Designing a minibinder for the loops of GG18850

A protein surface that mixes charged and oily side chains poses a double problem. A binder must cover the nonpolar groups while leaving every nearby charge either paired or in water. The target here, GG18850 from Acalyptratae flies, offered such a surface, built mostly from loops. Computation alone supplied the structures and judged whether each change raised, lowered or preserved binding.

Target sequence: MQTDVRLTNFGIMSGTQKEGCSFVYNSSERISGLFHSPNFPGYYLENVVCNYYFYGASDERVVLHFTYFDVEGIGTCDHQTASDYIEFSNFMSTDRKFSRYCGKLPDFEMRSDGRFFRVTLHSNDRFVAIGFRALYTFETIPMNNSIADLRDTASMQSFVSTASVSKIVNLGSLMICILCTYKPYQYYV

Starting binder, 94 residues: QIVWADSVRLPGGLRAIRFAAPLPDDPDAQVKVEAVLNADTGESISLRAQFKDADGNMSPATATLRLLKSDGGARYRVEVTPKDRPPVVVEIEV

Predicted complex (target, then binder):
Amino acid sequence: MQTDVRLTNFGIMSGTQKEGCSFVYNSSERISGLFHSPNFPGYYLENVVCNYYFYGASDERVVLHFTYFDVEGIGTCDHQTASDYIEFSNFMSTDRKFSRYCGKLPDFEMRSDGRFFRVTLHSNDRFVAIGFRALYTFETIPMNNSIADLRDTASMQSFVSTASVSKIVNLGSLMICILCTYKPYQYYV
Amino acid sequence: QIVWADSVRLPGGLRAIRFAAPLPDDPDAQVKVEAVLNADTGESISLRAQFKDADGNMSPATATLRLLKSDGGARYRVEVTPKDRPPVVVEIEV
């Protein structure tokens, strides 16, 4: 008879499990929630490829806030260092642009470029760790029309006090994933 | 006896040695060890162990490592203790 927290949490992921360990999150079903590695807070499984697919509306992006991250790996977080890893990508295909993370990391945030994001846990047959726990949120991307409207009136001077904010919006840089470049490769020894 | 073993050079004059070994009375279960060593002195910088039970479930284990004297190479005695089980002793050469 199994009553530990690991077993209780194992089945809370949405969607049907397909081809091993795959899960789908649609903003039309839930705008936010939790996801985690298998067996969390126990050790994840060896020799798994677990995919977490996030689908937002066309005006949304995916924001992931990792509240726990300990994935077994070092160095380049790939097979060259015999590492497990978490792979983030704006693409479904694994041969397109991605970033990989492993080791024990402090809390961090990841943002997608658009409405789709993929998270892949890849583990080998060497060592495992506790894995990860994260919050996901689909957030609406602001439109530039709102900024243009704010510039049209005598209240521009009060918006100049918030113009630091509008200068940030000025270049469309609010749509780039700053956090995607914040966490370069790290390792645990 | 050893299921697998490897060694990886790390930055800073360090070396990781890693291996898995079966339990003496349960060949479907394994202990796994990683030792990070000073490559010059052979001294252990860090040591960790894990246990894989016969069903494939992974859990932590404790380990100790002792450098033994030998000519021409470093030999270690590693003792790994899974939770609620007797220790497993493995000797390795690097």

The binder laid its strands across the target's aromatic Y43 and F127, near acidic E46 and E72 and basic R126. This design was the first lead, and each round modified the current lead. Replacements always refer to the binder.

Round 1 made Q50L+M58N. Binder Q50 had rested on target Y43, F127 and V128 and hydrogen bonded to the V128 backbone, while M58 had touched Y43 and V128. The predicted outcome for binding was essentially no change, so the lead stayed. In a shifted pose, L50 kept the packing without the hydrogen bond, and N58 gave up Y43 but hydrogen bonded to E46. Gains and losses may have cancelled.

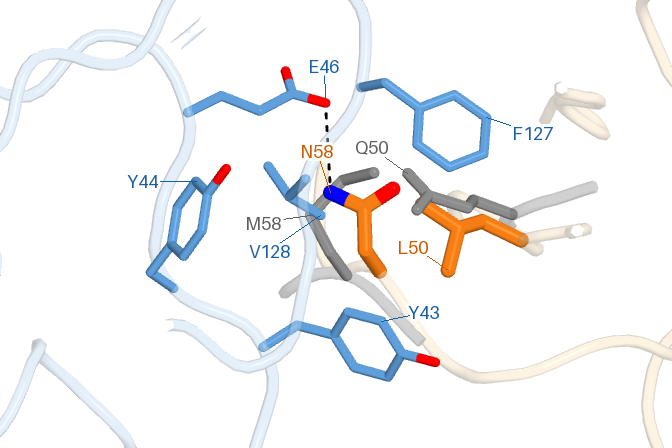
Q50L+M58N near target Y43, E46, F127 and V128, with old side chains gray, new ones orange and target residues blue. The close-ups each come from a single predicted structure, whose polar contacts are dashed; the text goes by what most predictions agree on, which may be fewer bonds.

Round 2 tried D6L+Q50M, replacing the binder's salt bridge partner for target R126 and the same glutamine. This variant was predicted to bind far less tightly than the current lead. It could not be placed reliably on the target. Losing the ion pair may have mattered, but the two replacements could not be separated.

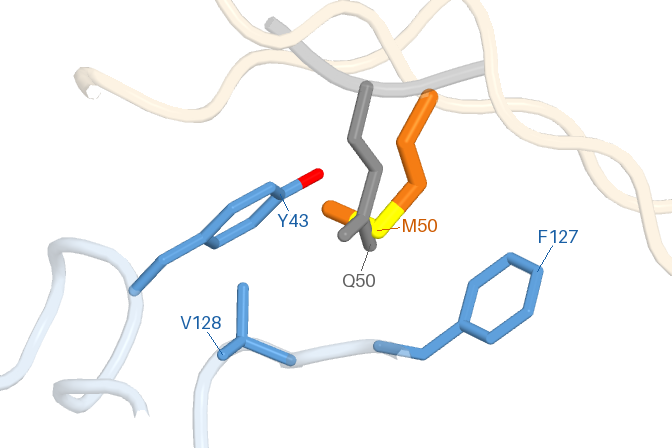
Q50M beside target Y43, F127 and V128.

Round 3 made E34Q. Binder E34, on the third strand, had lain against target F127 and close to the like charge of E72. Predicted engagement remained about steady, and the lead was kept. Q34 still touched F127. Removing the repulsion was apparently not enough by itself.

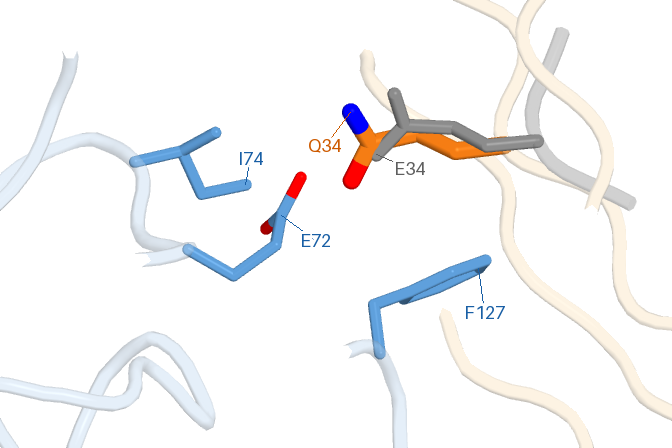
E34Q with target E72, I74 and F127.

Round 4 tested K32Q. Binder K32 had formed a salt bridge with target E46, hydrogen bonded to the backbone of D125 and R126, and leaned on R126 and F127. The computed outcome was a steep decline, with no dependable pose. A lysine's charged tip can serve a carboxylate and backbone carbonyls at once, which shorter, neutral glutamine probably could not match.

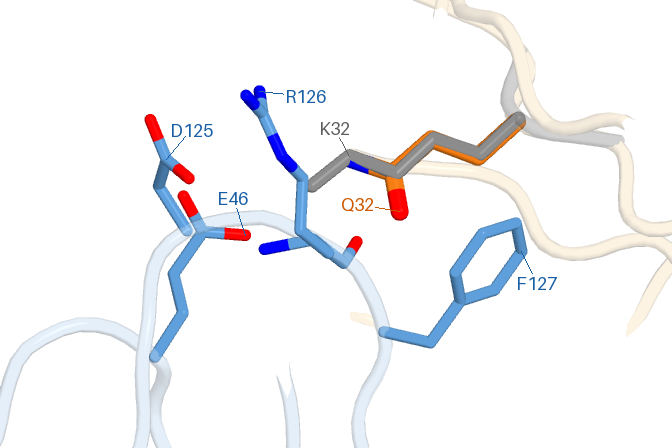
K32Q laid onto the earlier design's pose, with target E46, D125, R126 and F127.

Round 5 combined R18I+K32I, changing that lysine and a second-strand arginine that had touched target F127. The variant was expected to bind much more weakly, and again no clear arrangement emerged. Isoleucine offers neither charge nor side-chain hydrogen bonds, and given round 4, losing K32 may have been sufficient.

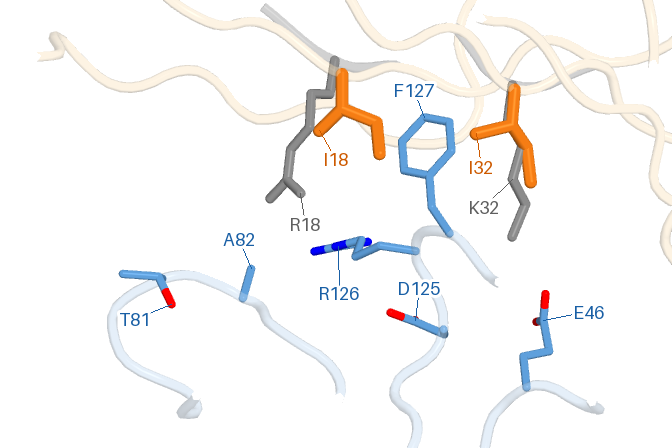
R18I+K32I laid onto the earlier pose, near target E46, T81, A82, R126 and F127.

Round 6 returned to the glutamate beside target E72 and F127, with E34K. Predicted engagement intensified, and this became the current lead. K34 kept the F127 contact and formed a salt bridge with E72. The pose shifted, so that binder R18 left F127 and also paired with E72, R48 released E72, and V8 reached target I74. Since glutamine had made little difference, the benefit probably came from adding an attraction.

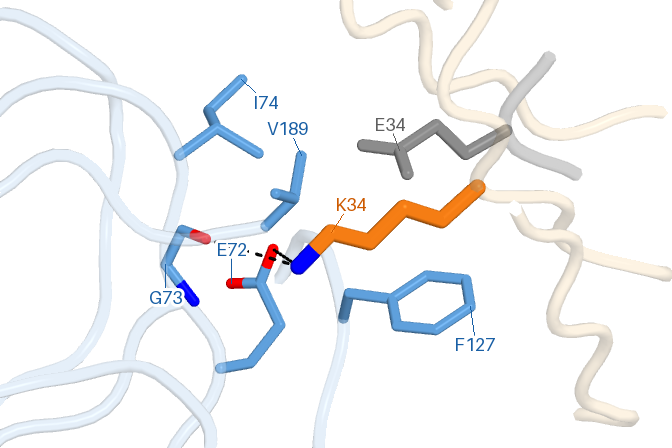
E34K among target E72, G73, I74, F127 and V189.

Round 7 made V36L+M58F. Binder V36 had no persistent target contact, while M58, on the fifth strand, now lay against target Y43, E46 and V128. The predicted outcome was an improvement, and both replacements were carried forward. F58 covered the same residues, L36 stayed clear of the target, and binder Q50 drew away from Y43 and V128. A broad, rigid ring may have suited this patch better than methionine, though L36 could have helped indirectly.

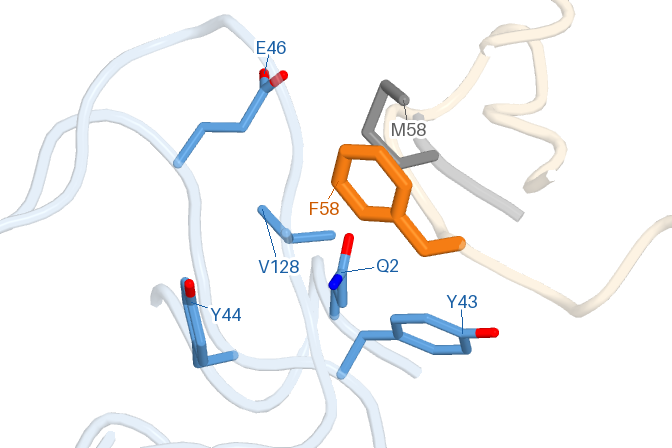
M58F with target Y43, Y44, E46 and V128.

Round 8 introduced R18P+A49I. By now binder R18 paired with target E72, touched I74 and A82, and hydrogen bonded to the backbone of T81 and A82, whereas A49 only grazed F127. The variant was predicted to bind far less tightly and lacked a trustworthy pose. Proline could not supply arginine's interactions and tends to disrupt strands, but the added bulk at 49 was also suspect.

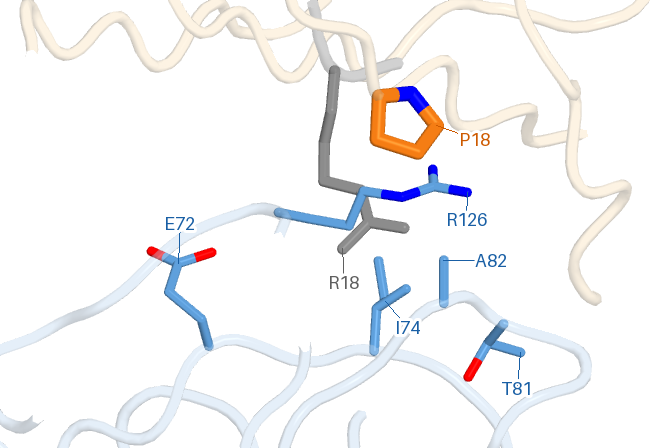
R18P near target E72, I74, T81, A82 and R126.

Round 9 made K34E+F58K. Binder K34 had engaged target E72, F127 and the G73 backbone, and F58 had covered Y43, E46 and V128. Modelled engagement faded sharply. The pose moved, E34 again faced the like charge of E72, and K58 paired with E46 but left Y43 and V128. The new salt bridge apparently could not repay the combined losses.

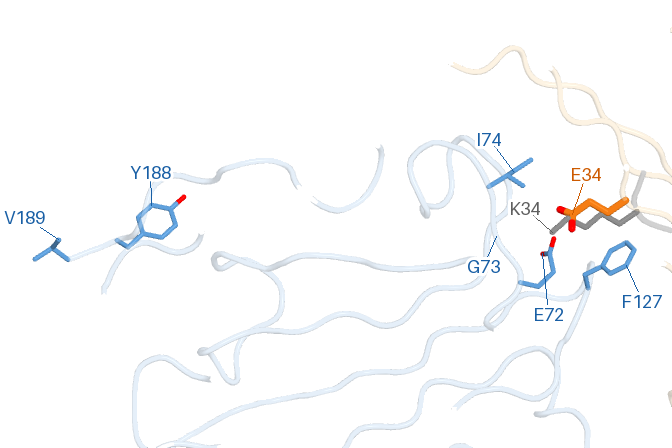
K34E with target E72, G73, I74 and F127.

Round 10 tried I17E+R18Q. Binder I17 had no lasting target contact, while R18 linked target E72, I74, T81 and A82. The computed outcome was a large decline. In a displaced pose, Q18 touched only F127, E17 stayed off the target, and binder K34 lost its bond to G73. Losing arginine's charge and reach was a plausible cause, although a glutamate at 17 might also have unsettled the strand.

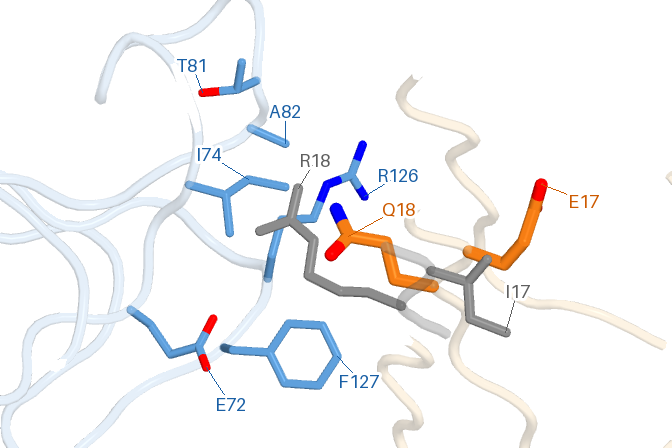
I17E+R18Q near target E72, I74, T81, A82 and F127.

Round 11 combined R18E+V33N+D55E. Besides the same arginine, this replaced binder V33, which brushed target F127, and D55, a loop residue without a stable target contact. Binding was predicted to be far weaker, and no reliable complex formed in the model. A carboxylate at 18 would be expected to repel target E72, though the other replacements may have contributed.

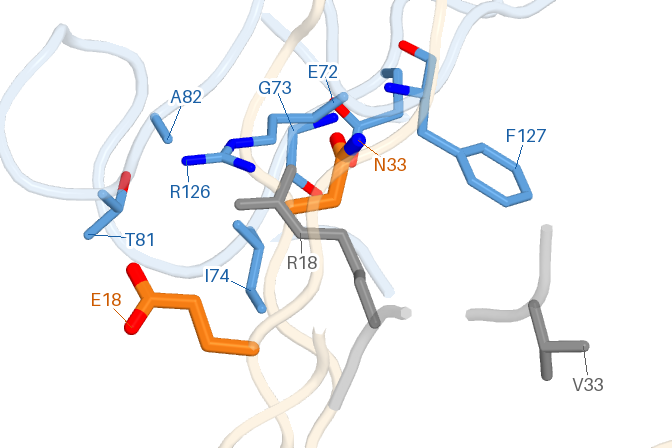
R18E and V33N laid onto the earlier pose, near target E72, I74, T81, A82 and F127.

Round 12 made R48Y+D55P+S59A. Binder R48 now paired with target D70 and rested on F127, S59 skimmed Y43, and D55 made no regular contact. Predicted engagement fell greatly. Y48 only grazed Y43 and V128, P55 and A59 added nothing, and as the pose shifted, binder R18 lost E72. Removing a positive charge from this acidic region probably hurt, but it was not tested alone.

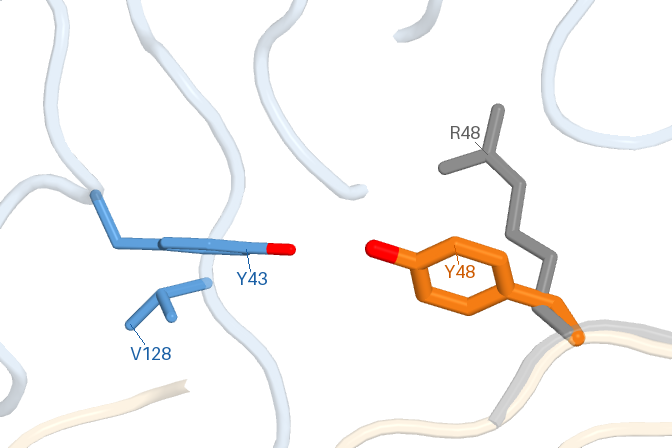
R48Y with target Y43 and V128, the earlier binder laid onto the new pose.

Round 13 tested A35L, at a third-strand position with no sustained target contact. The predicted outcome was a severe decline. L35 also stayed off the target, yet binder K34 lost its bond to G73 and R48 left F127. Side chains alternate sides along a strand, so leucine may have crowded the binder's interior and disturbed the binding face.

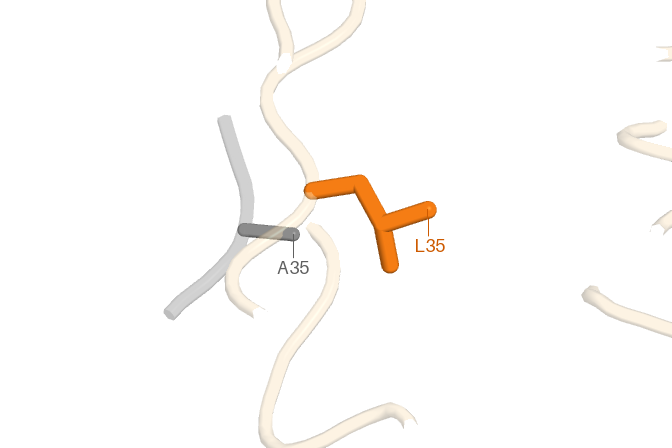
A35L, with no target residue close enough to be drawn.

Round 14 made V33Y+K34M+S59W. Binder K34 had held target E72, G73 and F127, while V33 and S59 had marginal contact with F127 and Y43, respectively. The variant was expected to bind far less tightly. M34 retained only F127, the new rings gained no real contact, and in the altered pose binder R18 also lost E72. Both the missing charge and the extra bulk could have been responsible.

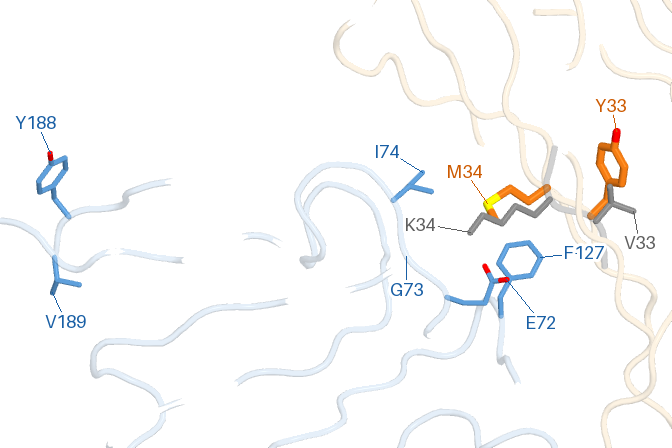
V33Y and K34M near target E72, G73, I74 and F127.

Round 15 tested A49F, replacing the fourth-strand alanine that lightly touched target F127. Computed engagement dropped steeply, leaving no credible pose. Together with round 8, this suggested that position 49 had little room for a larger side chain.

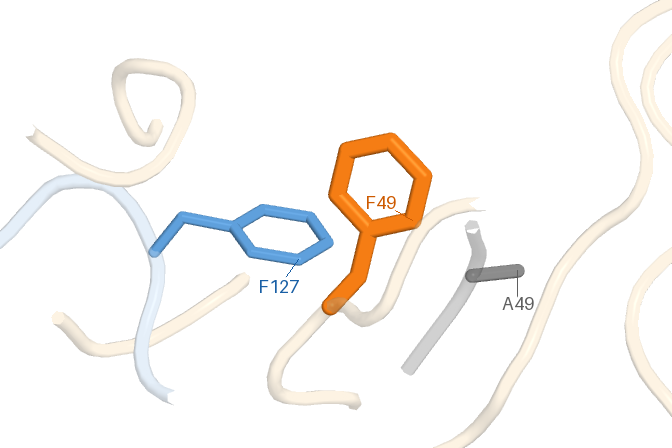
A49F laid onto the earlier pose, beside target F127.

Round 16 combined L10Y+I45T+Q50L. Binder L10 had just reached target G75, I45 had no consistent contact, and Q50 had touched F127 and hydrogen bonded to the V128 backbone. The predicted outcome was an improvement, and all three were kept. Y10 lay against G75 and hydrogen bonded to its backbone, L50 spanned Y43, F127 and V128, and T45 stayed off the target. Glycine leaves its backbone accessible, which may have suited tyrosine, while leucine matched the nonpolar patch. No single replacement could be credited.

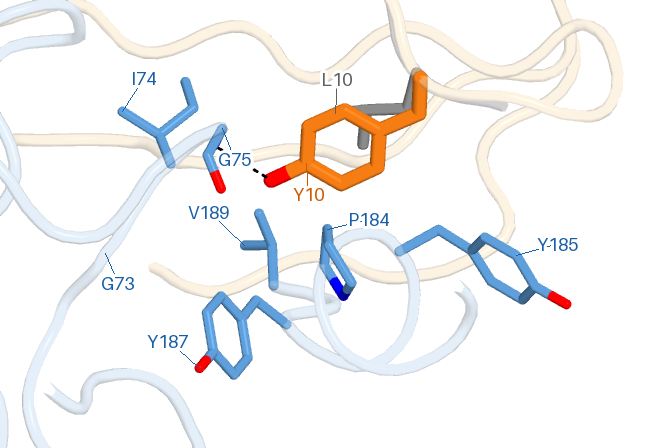
L10Y near target G73, I74, G75 and V189.

That variant, carrying L10Y+E34K+V36L+I45T+Q50L+M58F, was the best overall. It was predicted to bind far better than the starting design, with a confidently modelled interface in which binder L36, S46, L47 and R48 also met the target's terminal Y188 and V189.

Final binder: QIVWADSVRYPGGLRAIRFAAPLPDDPDAQVKVKALLNADTGESTSLRALFKDADGNFSPATATLRLLKSDGGARYRVEVTPKDRPPVVVEIEV

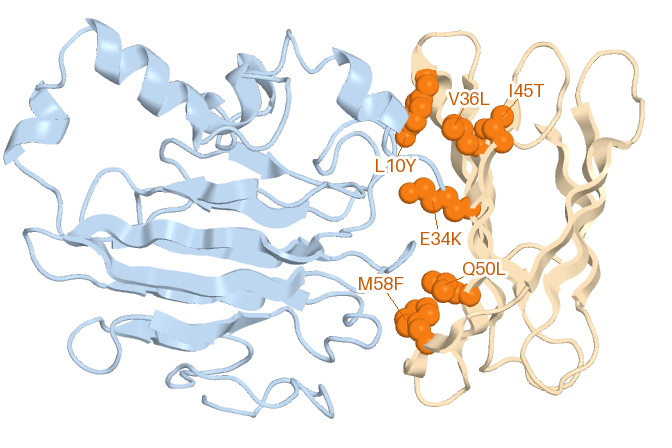
The whole final complex, with the target pale blue, the binder pale orange and side chains that differ from the start as orange spheres.

The predictions favored long, positively charged binder side chains around target F127, with their stems against the surface and their tips reaching acids and backbone groups. The clearest cases were K32, facing target E46, and K34, facing E72. R18 at E72 and R48 at D70 fitted the pattern, though they were only replaced in combination. On similarly combined evidence, the predictions favored nonpolar L50 and F58 over target Y43 and V128, and Y10 against G75. They disfavored removing the positive charges, placing acids near target E72, and enlarging the binder's alanines at 35 and 49.